Acyl carrier protein sets a two-sided chemical problem. The patch of its surface used here has greasy side chains, among them I34, L42, I48, L64 and L66, and close around them sit acids such as D49, E52, D61 and E65. A binder has to bury oil against oil while giving those negative charges suitable partners. The target, from Streptomyces varsoviensis, belongs to a family that carries growing acyl chains during fatty acid and polyketide synthesis.

Target sequence: MPDQGTGRDVRKAVKEFLGRFVDDPDIFEERPIITAGLLDSLVATQMIDFIEQHCGAPVLDEDLELENFDTLDAIEEFVRRKRATA

The binder is a 64-residue minibinder whose first helix does most of the work.

Starting design: MTEREKRALVYLFFPNPEEILNLSPEEIIERYESIKEIIKGFSKEEQEEILDFIDSLIEEALSQ

In this design the binder's R4 and R7 paired with target acids, while M1, A8, Y11, L12 and F13 covered the greasier ground. Each trial was compared with the parent, the best design so far. Structures and outcomes alike were computed, the effect of each change being inferred from how a structure prediction model rated the interface; nothing was measured.

## Trial 1: A8N

If this binder was edited by A8N, it was predicted to bind the target less strongly, so the starting design remained the parent. A8, on helix 1, had lain against the target's T45 and L64. The model could not place N8 with confidence. Asparagine is larger and polar, which probably suited this snug, partly greasy spot poorly.

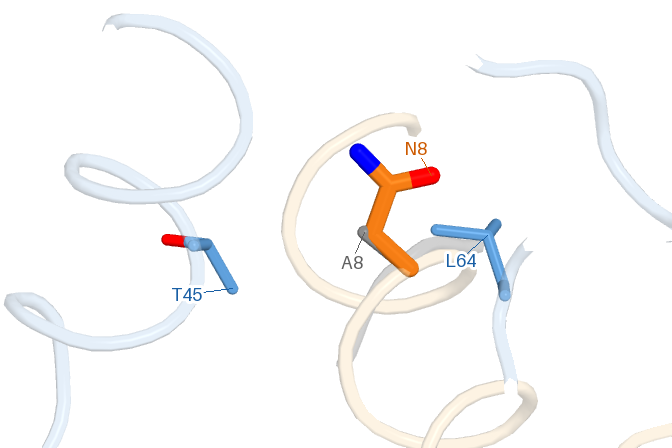
A8N on the binder, old side chain in gray and new one in orange, with the target's T45 and L64 in blue. Here and below, any dashes link polar atoms that lie close in one sampled model; the description keeps to bonds found in a majority of the models.

## Trial 2: R7A

Introduce R7A and what you got was a predicted decline in binding; the parent was kept. R7, one helical turn before Y11, had formed a salt bridge with the target's D61 and rested against it. Alanine has no charge and little reach, so the likely cost was that pairing. The position of A7 was itself uncertain in the model.

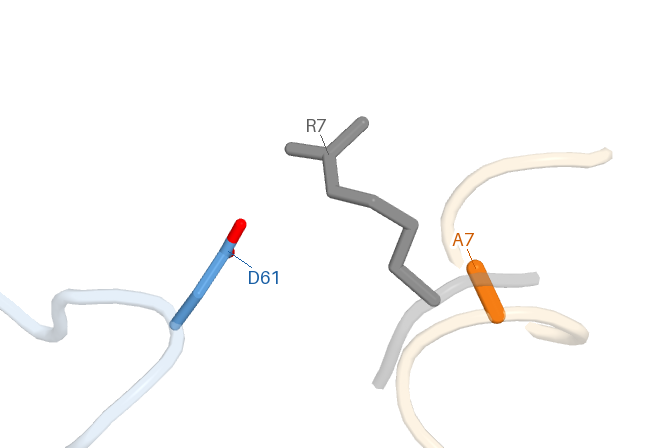
R7A on the binder, with the target's D61.

## Trial 3: R4K/F13I

Here R4K/F13I was predicted to lower binding, and neither substitution was carried forward. R4 had bridged the target's D49 and E52 and hydrogen-bonded to the backbone of V59; F13, further along helix 1, had sat against I34 and S41. Neither new side chain was placed reliably. Lysine keeps the positive charge and isoleucine stays greasy, so the loss may lie in arginine's extra hydrogen-bonding capacity or phenylalanine's size, but the pair was not separated.

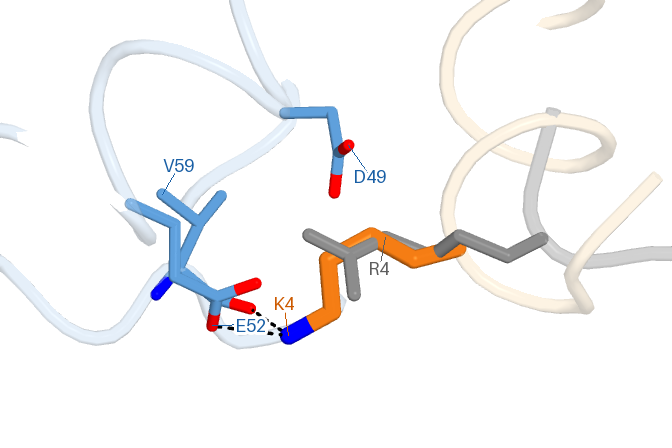
R4K on the binder, with the target's D49, E52 and V59.

## Trial 4: L12Y

If this binder was edited by L12Y, it was expected to bind the target less strongly, and the parent stood. L12 had reached I48, E65 and L66 from the middle of the helix 1 face. Y12 had no dependable position in the model. Tyrosine is bulkier and carries a polar hydroxyl, which was probably a poor match for a space that leucine filled.

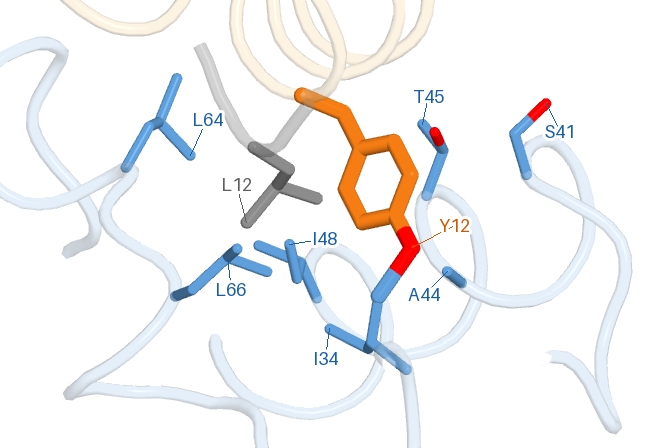
L12Y on the binder, with the target's I34, S41, A44, T45, I48, L64 and L66.

## Trial 5: N16H

Introduce N16H and what you got was a large predicted improvement in binding, so H16 was carried forward in a new parent. N16, in the loop after helix 1, had made no lasting contact with the target. H16 settled against E62 and hydrogen-bonded to the backbone of L64. The larger, aromatic side chain, still able to hydrogen-bond, probably put an idle position to use.

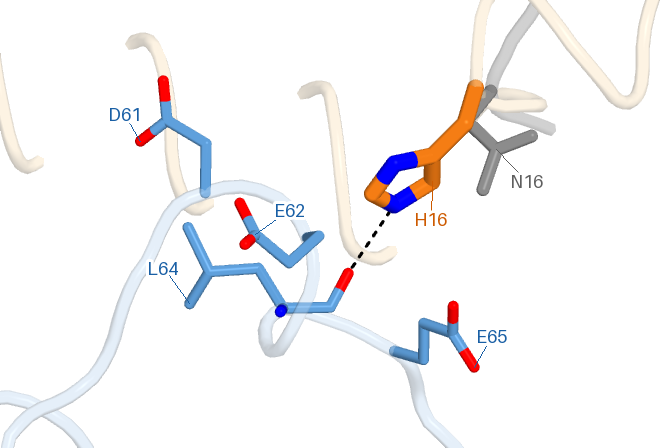
N16H on the binder, with the target's D61, E62, L64 and E65.

## Trial 6: K6R

Here K6R was predicted to keep binding about steady, and the parent was left unchanged. Position 6 is on helix 1, but neither lysine nor arginine held on to the target there. Elsewhere, the binder's M1 lost its contact with L42 while F42, in a loop, gained one with the same residue. Swapping one positive charge for another away from the interface would be expected to matter little.

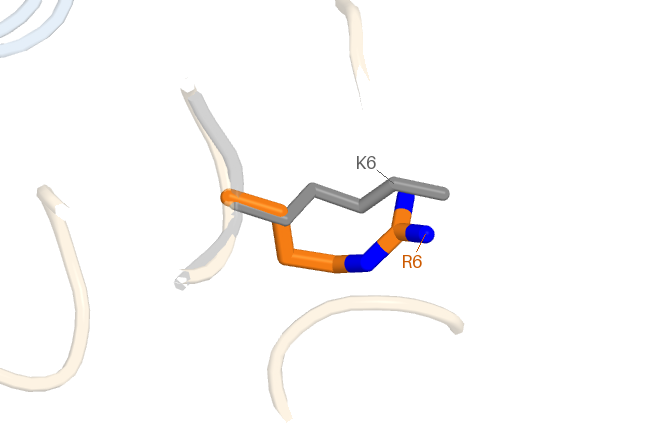
K6R on the binder; no target residue is close enough to be drawn.

## Trial 7: E5Q/L9I

If this binder was edited by E5Q/L9I, it was predicted to bind the target more strongly, and both substitutions joined H16 in the new parent. E5 had touched L42, and in the starting design it sat near D49, acid beside acid. Q5 instead lay against T45 and hydrogen-bonded to D49. L9 had only grazed T45, whereas I9 made fuller contact. F42 gained contact with L42, though L12 lost its contact with L64. Removing a negative charge near D49 probably helped, but the trial cannot divide the credit between the two substitutions.

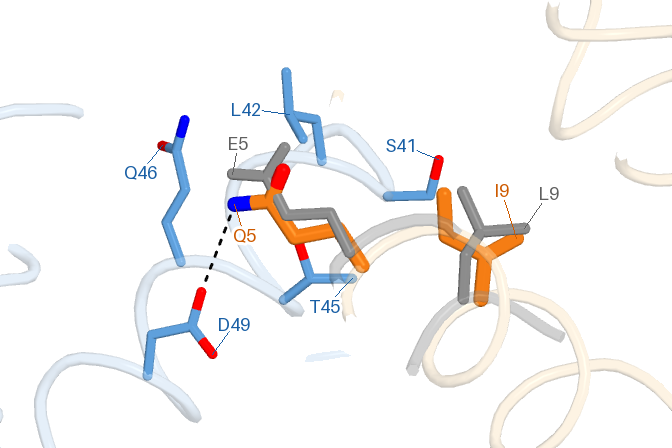
E5Q/L9I on the binder, with the target's S41, L42, T45, Q46 and D49.

## Trial 8: K6R

Introduce K6R into this newer parent and what you got was a predicted decline in binding, so K6 stayed. Residue 6 still had no lasting contact with the target in either form. Around it, M1 lost L42 and Q5 lost its hydrogen bond to D49, even as Q5 gained L42, L12 gained L64 and H16 gained E62. These mixed shifts do not clearly explain the result.

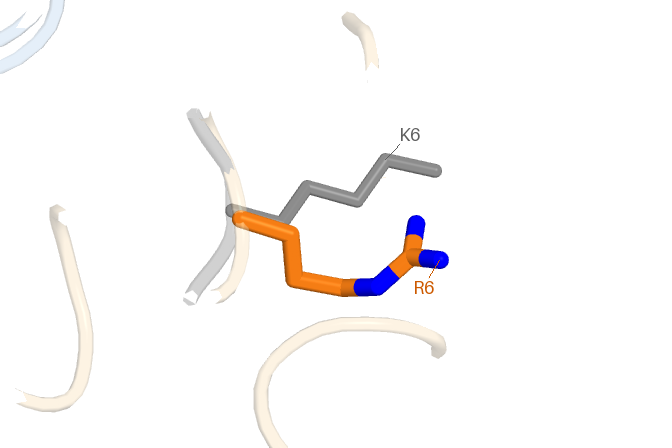
K6R on the binder in the newer parent; no target residue is close enough to be drawn.

## Trial 9: L12S/I38L

Here L12S/I38L was predicted to lower binding by a wide margin, and the parent was retained. L12 had covered I48, E65 and L66; I38, on helix 3, had made only slight contact with S41. Neither replacement was confidently positioned. Serine is small and polar, so it could hardly replace leucine's greasy bulk, although I38L may also have contributed.

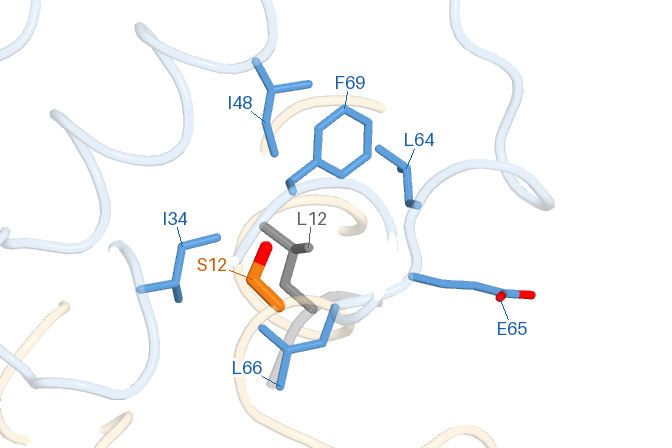
L12S on the binder, with the target's I34, I48, L64, E65, L66 and F69.

## Trial 10: Q5Y

If this binder was edited by Q5Y, it was predicted to bind the target far less strongly, and Q5 was kept. Y5 still met T45 and added L42, but the hydrogen bond to D49 was gone, and so was M1's contact with L42. The extra aromatic surface apparently did not make up for those losses.

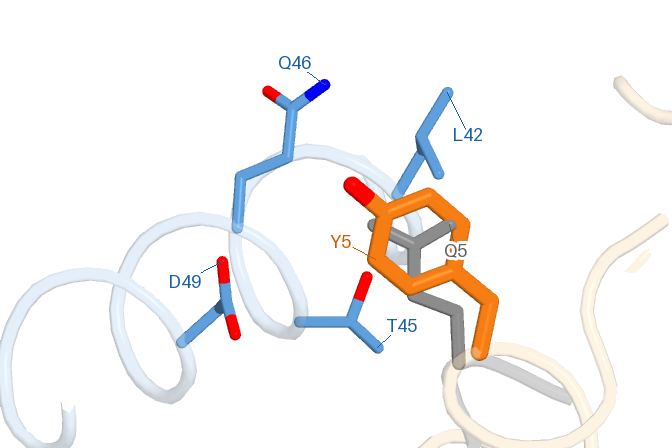
Q5Y on the binder, with the target's L42, T45, Q46 and D49.

## Trial 11: Y11R/F42M

Introduce Y11R/F42M and what you got was a predicted decline in binding; the parent did not change. R11 touched D61 and L64 just as Y11 had. M42 lost F42's hold on L42 and only brushed S41. The backbone of I38 gained a hydrogen bond to S41, while H16 lost its bond to the backbone of L64. Trading two aromatic side chains for nonaromatic ones may have cost greasy contact, but the two effects cannot be told apart.

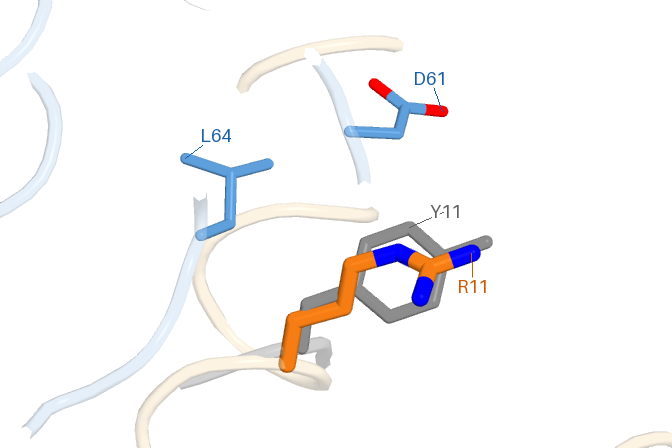
Y11R on the binder, with the target's D61 and L64.

## Trial 12: R4M

Here R4M was predicted to lower binding greatly, and R4 remained in the parent. In this parent R4 formed a salt bridge with E52. Methionine is uncharged and cannot replace that link, which probably accounts for much of the drop. The model gave M4 no trustworthy placement.

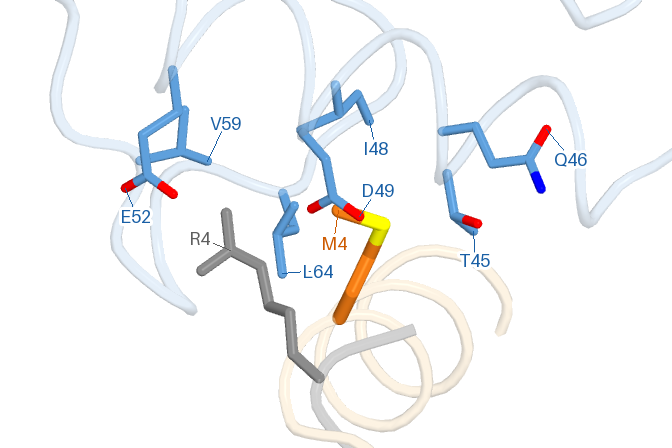
R4M on the binder, the variant laid onto the earlier design's pose, with the target's T45, Q46, I48, D49, E52, V59 and L64.

## Trial 13: Q5H

If this binder was edited by Q5H, it was predicted to bind the target less strongly, so Q5 stayed again. H5 kept the hydrogen bond to D49 but gave up contact with T45, and M1 again let go of L42. Histidine's different size and shape may have served only half of glutamine's role here.

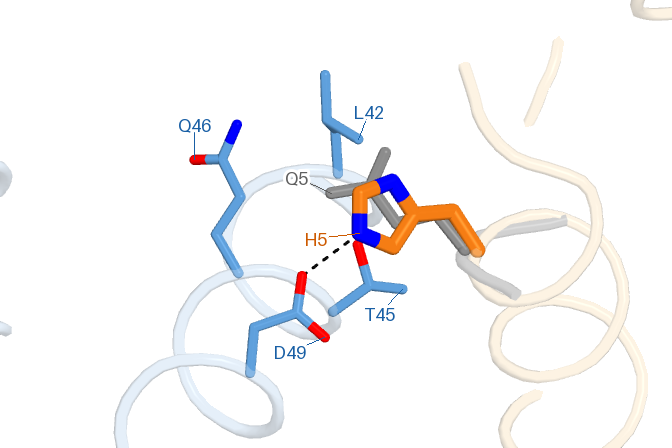
Q5H on the binder, with the target's L42, T45, Q46 and D49.

## Trial 14: R7K/L12E

Introduce R7K/L12E and what you got was a steep predicted decline in binding, and the parent held. R7 had paired with D61, and L12 had lain against I48, E65 and L66. Neither new side chain could be located with confidence. Glutamate would bring a negative charge close to E65 and a greasy surface, a likely source of trouble, but R7K's share is unknown.

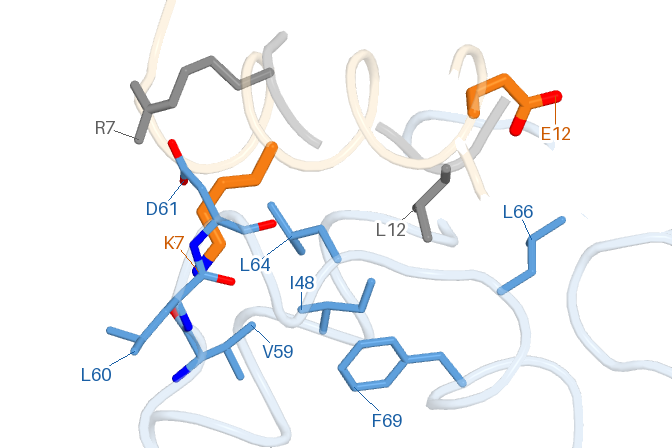
R7K/L12E on the binder, the variant laid onto the earlier design's pose, with the target's I48, V59, L60, D61, L64, L66 and F69.

## Trial 15: P15G

Here P15G was predicted to raise binding, and G15 was carried forward into a new parent. Position 15, in the loop beside H16, had no lasting contact with the target before or after. Its neighbors did change: L12 gained L64 and H16 gained E62. Glycine is more flexible than proline, which may have let them settle better.

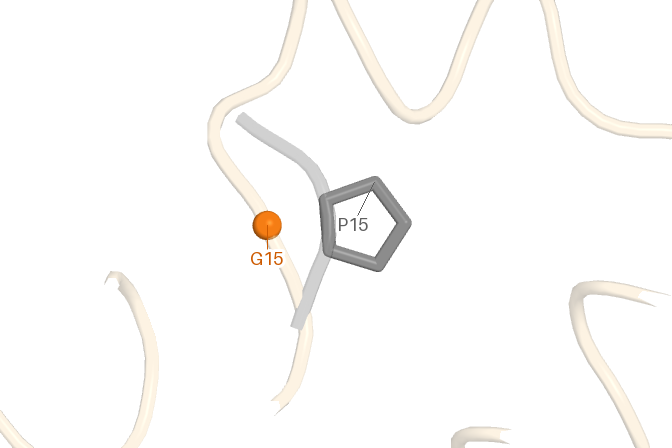
P15G on the binder; no target residue is close enough to be drawn.

## Trial 16: M1L

If this binder was edited by M1L, it was predicted to bind the target less strongly, so M1 was kept. M1, in the loop before helix 1, had lain against L42; L1 just skimmed it. I9 gained contact with S41, evidently without making up the difference. Leucine is also greasy but shorter, which may explain the weaker contact.

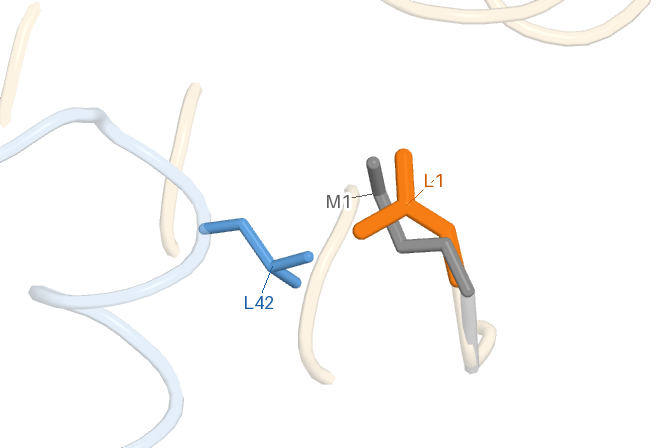
M1L on the binder, with the target's L42.

## What this target wants from a binder

The best design overall was the parent left by P15G, which carries E5Q, L9I, P15G and N16H. It was predicted to bind far more strongly than the starting design.

Final design: MTERQKRAIVYLFFGHPEEILNLSPEEIIERYESIKEIIKGFSKEEQEEILDFIDSLIEEALSQ

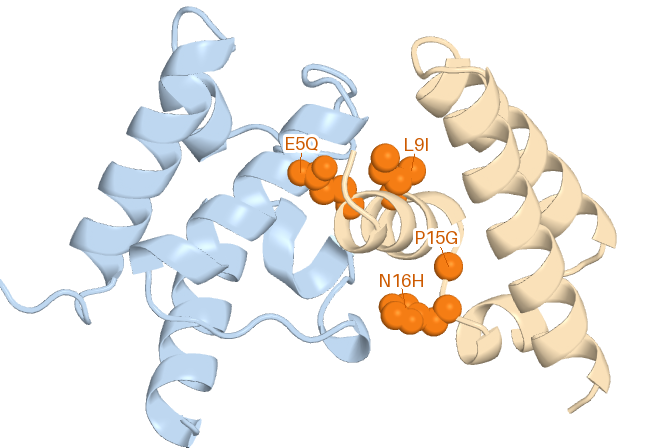
The whole final complex, target in pale blue and binder in pale orange, with the side chains that differ from the start as orange spheres.

The predictions favor a first helix that is greasy in the middle and positive where the acids lie. Position 12 wants leucine for I48, L64 and L66: tyrosine did worse alone, and serine and glutamate did far worse in pairs. Position 8 favored small alanine over asparagine. Arginine suits position 4, facing D49 and E52, and position 7, facing D61. Losing the charge hurt at both, while lysine was tried only alongside other changes.

Position 5 favors a neutral side chain that can both hydrogen-bond to D49 and rest against T45; glutamine did both, and tyrosine and histidine each managed one. At position 16, histidine turned an idle loop residue into a contact with E62 and L64, and glycine beside it helped without touching the target. Methionine at position 1 served L42 better than leucine.

The evidence is thinner for I9, Y11, F13 and F42, whose substitutions were tested only in pairs. The things to avoid are polar or acidic side chains in the greasy center, and the loss of positive charge opposite the acids. Even a residue that misses the target deserves care, since K6R was neutral in one parent and unfavorable in another.